Client: How can a binder cover a site where greasy strand residues lie beside loops rich in charged side chains? The target is rat von Ebner gland protein 2: QAFPTTEENQDVSGTWYLKAAAWDKEIPDKKFGSVSVTPMKIKTLEGGNLQVKFTVLISGRCQEMSTVLEKTDEPGKYTAYSGKQVVYSIPSAVEDHYIFYYEGKIHRHHFQIAKLVGRNPEINQEALEDFQNAVRAGGLNPDNIFIPKQSETCPLGSN

The starting design is a 92-residue minibinder: MEREKVEKFKEYLEKVLEMSDEEAQKVKEKFAEALMSDGVDSDELDLAIEFGYRFIIDNGYEFDLAPKSLEEFRKVIQVLYDLVKLYLEENK

Here is the predicted structure of the unmutated complex.
Amino acid sequence: QAFPTTEENQDVSGTWYLKAAAWDKEIPDKKFGSVSVTPMKIKTLEGGNLQVKFTVLISGRCQEMSTVLEKTDEPGKYTAYSGKQVVYSIPSAVEDHYIFYYEGKIHRHHFQIAKLVGRNPEINQEALEDFQNAVRAGGLNPDNIFIPKQSETCPLGSN
Amino acid sequence: MEREKVEKFKEYLEKVLEMSDEEAQKVKEKFAEALMSDGVDSDELDLAIEFGYRFIIDNGYEFDLAPKSLEEFRKVIQVLYDLVKLYLEENK
Repeated sequence: QAFPTTEENQDVSGTWYLKAAAWDKEIPDKKFGSVSVTPMKIKTLEGGNLQVKFTVLISGRCQEMSTVLEKTDEPGKYTAYSGKQVVYSIPSAVEDHYIFYYEGKIHRHHFQIAKLVGRNPEINQEALEDFQNAVRAGGLNPDNIFIPKQSETCPLGSN
Repeated sequence: MEREKVEKFKEYLEKVLEMSDEEAQKVKEKFAEALMSDGVDSDELDLAIEFGYRFIIDNGYEFDLAPKSLEEFRKVIQVLYDLVKLYLEENK
């Protein structure tokens, strides 16, 4: 890393559209056909932890999901699962884009997942190329990149 | 995945969805302990992990199988149940 962040903690709060994802596992032959997810919403909590929310739509049922990423002393590095999962938030060379890189072990399953996120729903080709390069450099298969379809937010009640 | 095991997992999830808060809290604690260990497997844990991984692979978002609150755990179980039903419909 030739240009370290100048001590500002990145402000990753707000809405992010998942633009692409890559992982270290092969894609199964069969897929869930009717699953949709909304853009990810990140809220910085007091103390610097991140609350990440999204909504899953499965067969007409909407379910809001939430998790918390715990801040570490290293800027842009978070943990979950009592330290067994590490998440890095890495600014993309393209403005309004980040790469979230996840690695860890849950039970006996090891995983590495990279995600390109952007502030706007349309795909930025420069950001996608930057992501592909990062995926390759990180040892993930750039041919296993998934580009999700964006969906509408599920209707919410007054909750 | 063996269909018979997935059908039994579906039935297990139905039971968990109907549990009282006290009972569901115990299941949540057992899930969290098992997910944090390298120890003994169960069919329920293995299938929950498999469906969680399929969700991540298919959709690119994390699926937290060991949330801290019972409220979030119930949401996780509901999503797992919906995913299992969808899987059984699509993989007859």

Consultant: It has to bury nonpolar surface while leaving polar groups with partners or water. All structures and binding effects here come from computation, not measurement. Each variant is compared with the template, the best design so far.

Client: Up, down or flat: how does binder tyrosine 61 to isoleucine affect binding?

Consultant: Flat, as predicted. This loop residue still touches target Val37 and Phe54, but gives up Leu18 and its hydrogen bonds to the Thr38 and Met40 backbones. The contacts don't explain why that is tolerated.

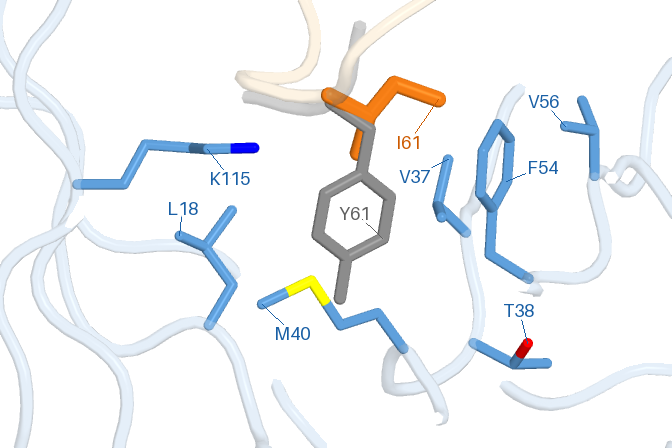
Tyrosine 61 to isoleucine, with the old side chain gray, the new one orange, and target residues including Val37, Met40 and Phe54 blue. The close-ups each come from a single predicted structure, whose polar contacts are dashed; the discussion ignores those that don't recur across predictions.

Client: Can glutamate 72 to histidine out-bind the template?

Consultant: No, a tie is predicted. Either side chain on helix 4 hydrogen-bonds to the backbone of target Ser66, so the charge seems dispensable.

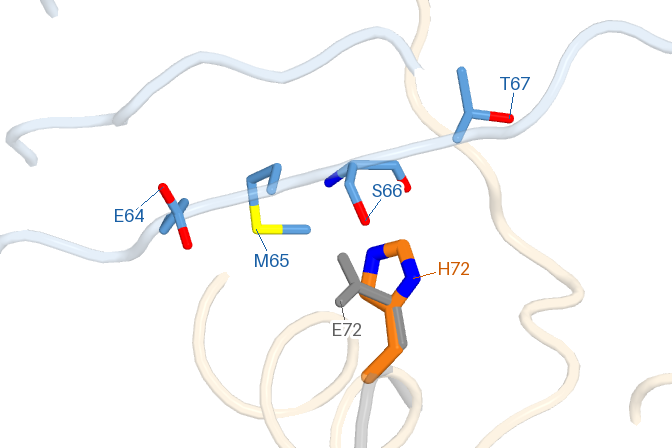
Glutamate 72 to histidine, with target Met65, Ser66 and Thr67.

Client: Does leucine 45 to glutamine, with isoleucine 57 to aspartate, lose or gain affinity?

Consultant: Neither, by prediction. On helix 3, Gln45 trades packing against target His107 for a hydrogen bond. Asp57 only grazes target Trp23, whereas isoleucine rests against both Trp23 and Pro28.

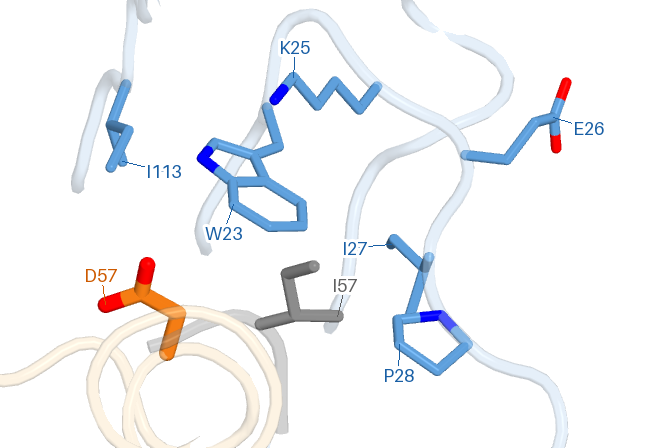
Isoleucine 57 to aspartate, with target Trp23, Ile27 and Pro28.

Client: Explain what asparagine 59 to threonine does.

Consultant: It enhances predicted binding, and this variant becomes the template. Both residues touch target Val37 from the end of helix 3, but threonine's methyl group may suit that nonpolar neighbour better. Binder Tyr61 also gains a hydrogen bond to target Gln150.

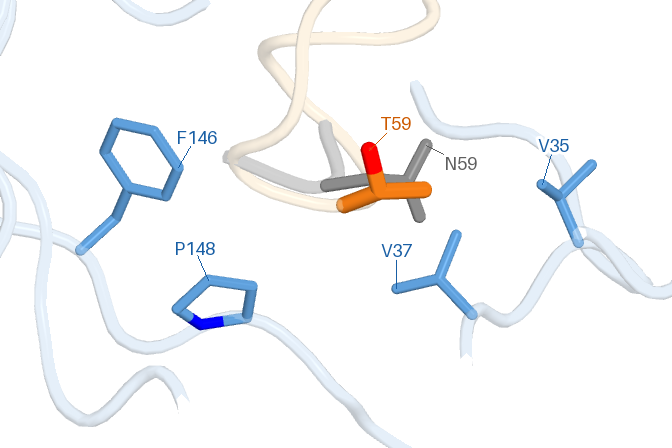
Asparagine 59 to threonine, with target Val35, Val37 and Phe146.

Client: Is binding up, down or flat with valine 40 to leucine?

Consultant: Flat, in the model. This loop position hydrogen-bonds to target His107 through its backbone, which either residue can supply.

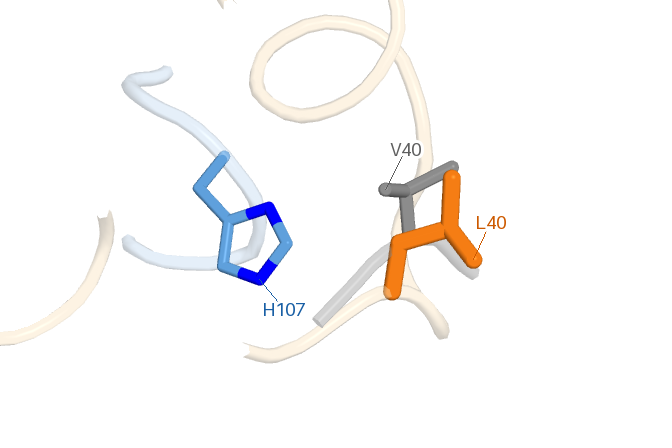
Valine 40 to leucine, with target His107.

Client: Can tyrosine 53 to phenylalanine beat the template?

Consultant: No, it is expected to tie. The helix 3 ring stays against target Trp23 and exchanges Lys25 for His109, suggesting that the hydroxyl adds little.

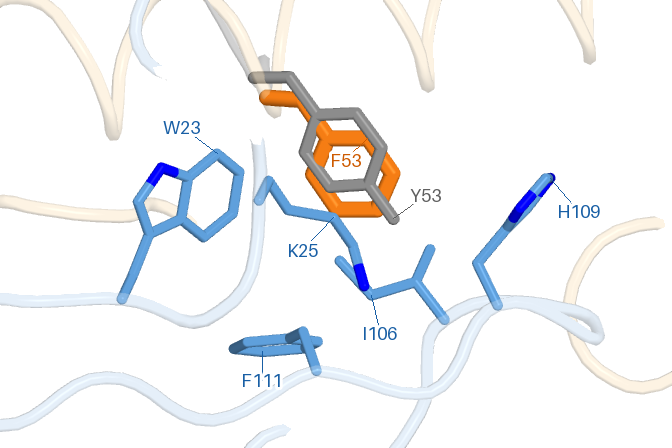
Tyrosine 53 to phenylalanine, with target Trp23, Lys25 and His109.

Client: Does isoleucine 57 to aspartate alone lose or gain affinity?

Consultant: It gains predicted affinity and joins Thr59 in the template. Where isoleucine offers only packing, Asp57 hydrogen-bonds to target Trp23, touches Ile27, and meets Lys31 through a salt bridge and a backbone hydrogen bond. Those polar links may explain the gain. They are absent from the earlier tied variant, which has Gln45 and Asn59, so context appears to matter.

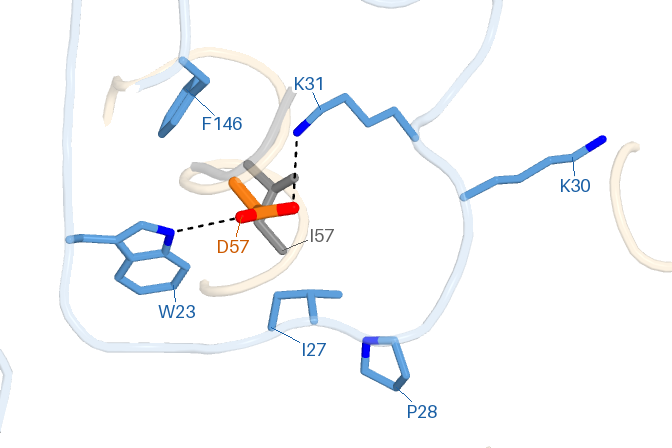
Isoleucine 57 to aspartate, with target Trp23, Ile27 and Lys31.

Client: What does glutamate 90 to glutamine do?

Consultant: It leaves computed binding unchanged. This helix 4 residue still lies against target Phe32, and its hydrogen bond simply moves from the backbone of Gly33 to that of Phe32.

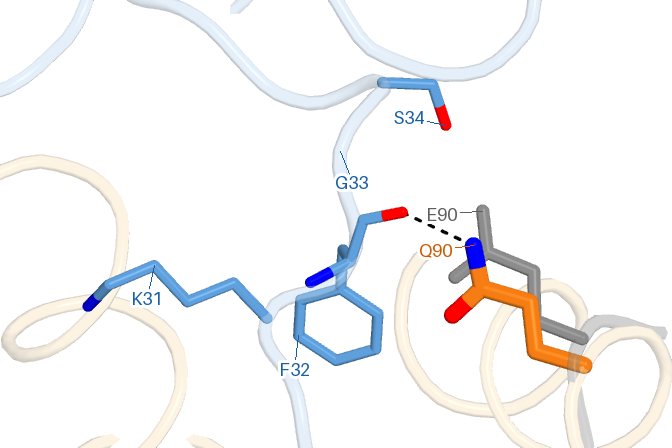
Glutamate 90 to glutamine, with target Phe32 and Gly33.

Client: Up, down or flat for arginine 54 to alanine?

Consultant: The prediction is flat. On helix 3, alanine keeps contact with target Phe32 but loses Ile27 and the salt bridge to Asp29. That ion pair may barely repay the cost of shedding water.

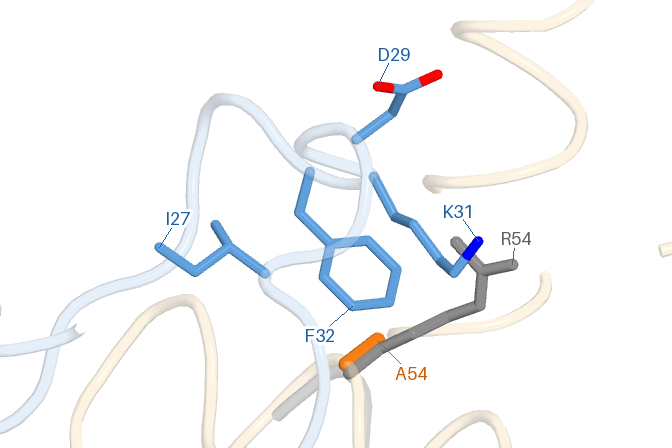
Arginine 54 to alanine, with target Ile27, Asp29 and Phe32.

Client: Can leucine 45 to tyrosine out-bind the template?

Consultant: No, they tie in the model. Leucine leans on target His107, while the larger ring finds no lasting partner.

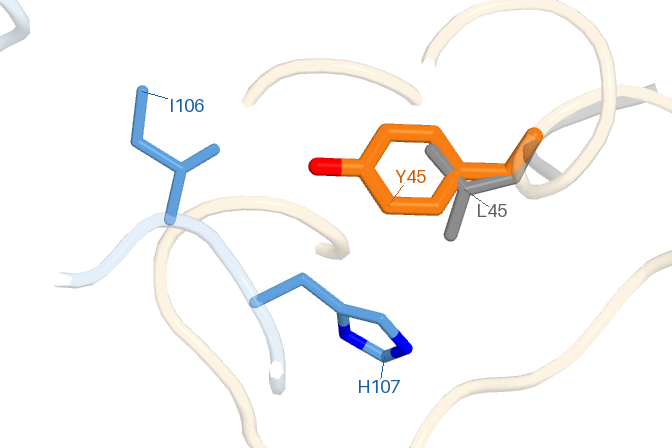
Leucine 45 to tyrosine, with target Ile106 and His107.

Client: Is affinity lost or gained with methionine 36 to aspartate plus serine 37 to histidine?

Consultant: Neither is predicted. On helix 2, Asp36 forms a salt bridge with target Lys84 in place of methionine's contacts with Tyr81 and Lys84. In the following loop, His37 loses serine's backbone hydrogen bond to target His107. The effects could cancel, or both be small.

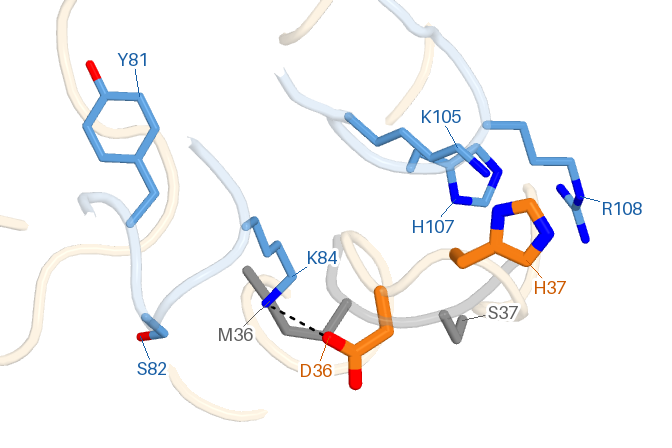
Methionine 36 to aspartate and serine 37 to histidine, with target Tyr81, Lys84 and His107.

Client: Explain the effect of leucine 45 to glutamate.

Consultant: Modelled binding is unchanged. Glutamate also lets go of target His107, again suggesting that leucine's packing there contributes little.

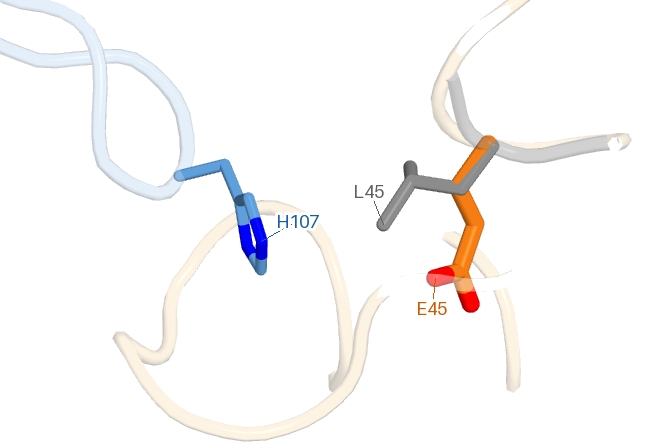
Leucine 45 to glutamate, with target His107.

Client: Up, down or flat for leucine 45 to serine with aspartate 64 to methionine?

Consultant: Flat, as computed. Ser45 loses contact with target His107, while loop residue Met64 keeps target Tyr81 and adds Ala80. Binder Lys68 also loses its salt bridge to target Glu70.

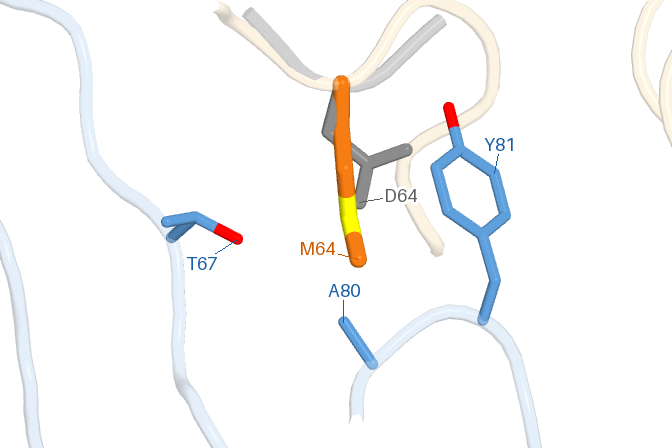
Aspartate 64 to methionine, with target Thr67, Ala80 and Tyr81.

Client: Can tyrosine 53 to phenylalanine with phenylalanine 63 to leucine out-bind the template?

Consultant: Yes, it is predicted to, and both replacements enter the template. Phe53 keeps target Trp23 and His109 and trades Lys25 for the greasier Ile106. In the loop, Leu63 only brushes target Met65, which the old ring rests against. Phe53 alone ties on an earlier template and Leu63 never appears alone, so neither can take the credit.

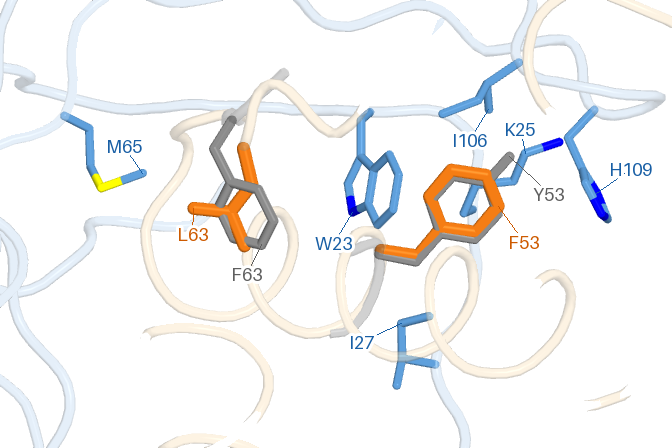
Tyrosine 53 to phenylalanine and phenylalanine 63 to leucine, with target Trp23, Met65, Ile106 and His109.

Client: Does alanine 34 to threonine lose or gain affinity?

Consultant: No change is expected. This helix 2 position keeps its hydrogen bond to target His107, made through the backbone.

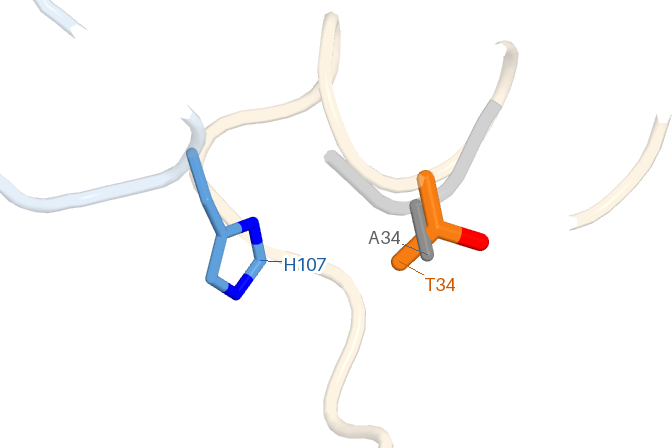
Alanine 34 to threonine, with target His107.

Client: What do phenylalanine 55 to lysine and aspartate 64 to glutamate do together?

Consultant: They greatly impair predicted binding, so the template stays. From helix 3, Phe55 nestles among target Val35, Val37, Phe54 and Val56. Lysine abandons that patch and merely skims Lys30 and Phe32, while binder Phe53 loses target Trp23 and His109. Glu64 keeps the hydrogen bond to target Thr67. Putting a charge at a greasy patch is the likelier cause, though neither replacement is isolated.

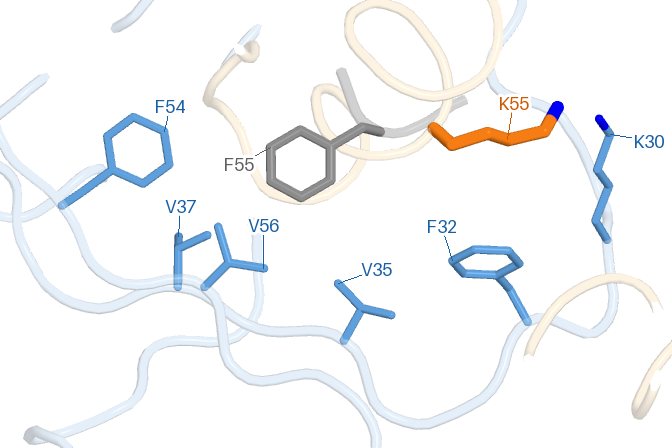
Phenylalanine 55 to lysine, with target Val35, Val37, Phe54 and Val56.

Client: Up, down or flat for isoleucine 49 to alanine?

Consultant: Flat, by prediction. This helix 3 position exchanges target His107 and His109 for Ile106. Nearby binder residues rearrange around target His107, which may compensate.

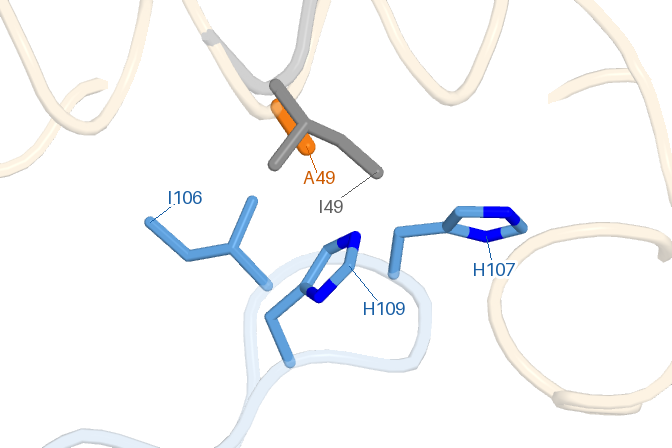
Isoleucine 49 to alanine, with target Ile106, His107 and His109.

Client: Which design ranks best overall?

Consultant: The one carrying Phe53, Asp57, Thr59 and Leu63, which has a confidently modelled interface and is predicted to bind far better than the start: MEREKVEKFKEYLEKVLEMSDEEAQKVKEKFAEALMSDGVDSDELDLAIEFGFRFIDDTGYELDLAPKSLEEFRKVIQVLYDLVKLYLEENK

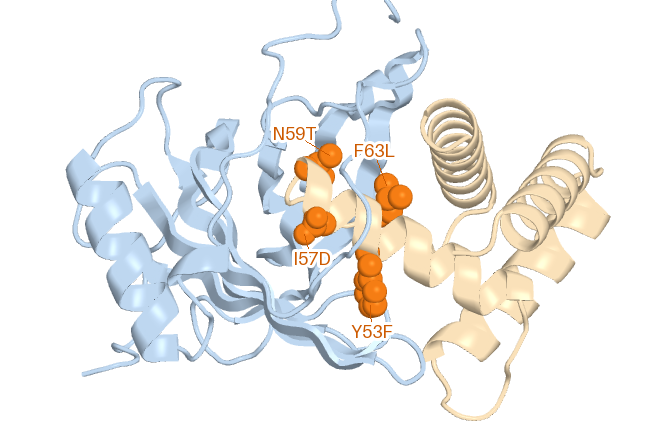
The whole final complex, with the target pale blue, the binder pale orange, and side chains that differ from the start as orange spheres.

Client: What does this target want from a binder?

Consultant: The predictions favor an interface centred on binder helix 3 and the following loop. They favor a nonpolar ring at 55 for the target's valine-rich patch, threonine at 59 beside target Val37, and phenylalanine at 53 paired with leucine at 63. Aspartate suits 57 when it can hydrogen-bond to target Trp23 and Lys31, although its salt bridge does not persist in the final model.

Binder Tyr61 covers several strand residues, yet isoleucine ties with it. Binder Leu83 and Leu86 cover target Phe32 and Ile58, but no variant probes them. Binder positions 34, 40, 45, 49, 54, 72 and 90 tolerate their single replacements without benefit. The main thing to avoid, by inference, is a charge in place of the ring at 55: the predictions favor keeping that patch under a nonpolar side chain.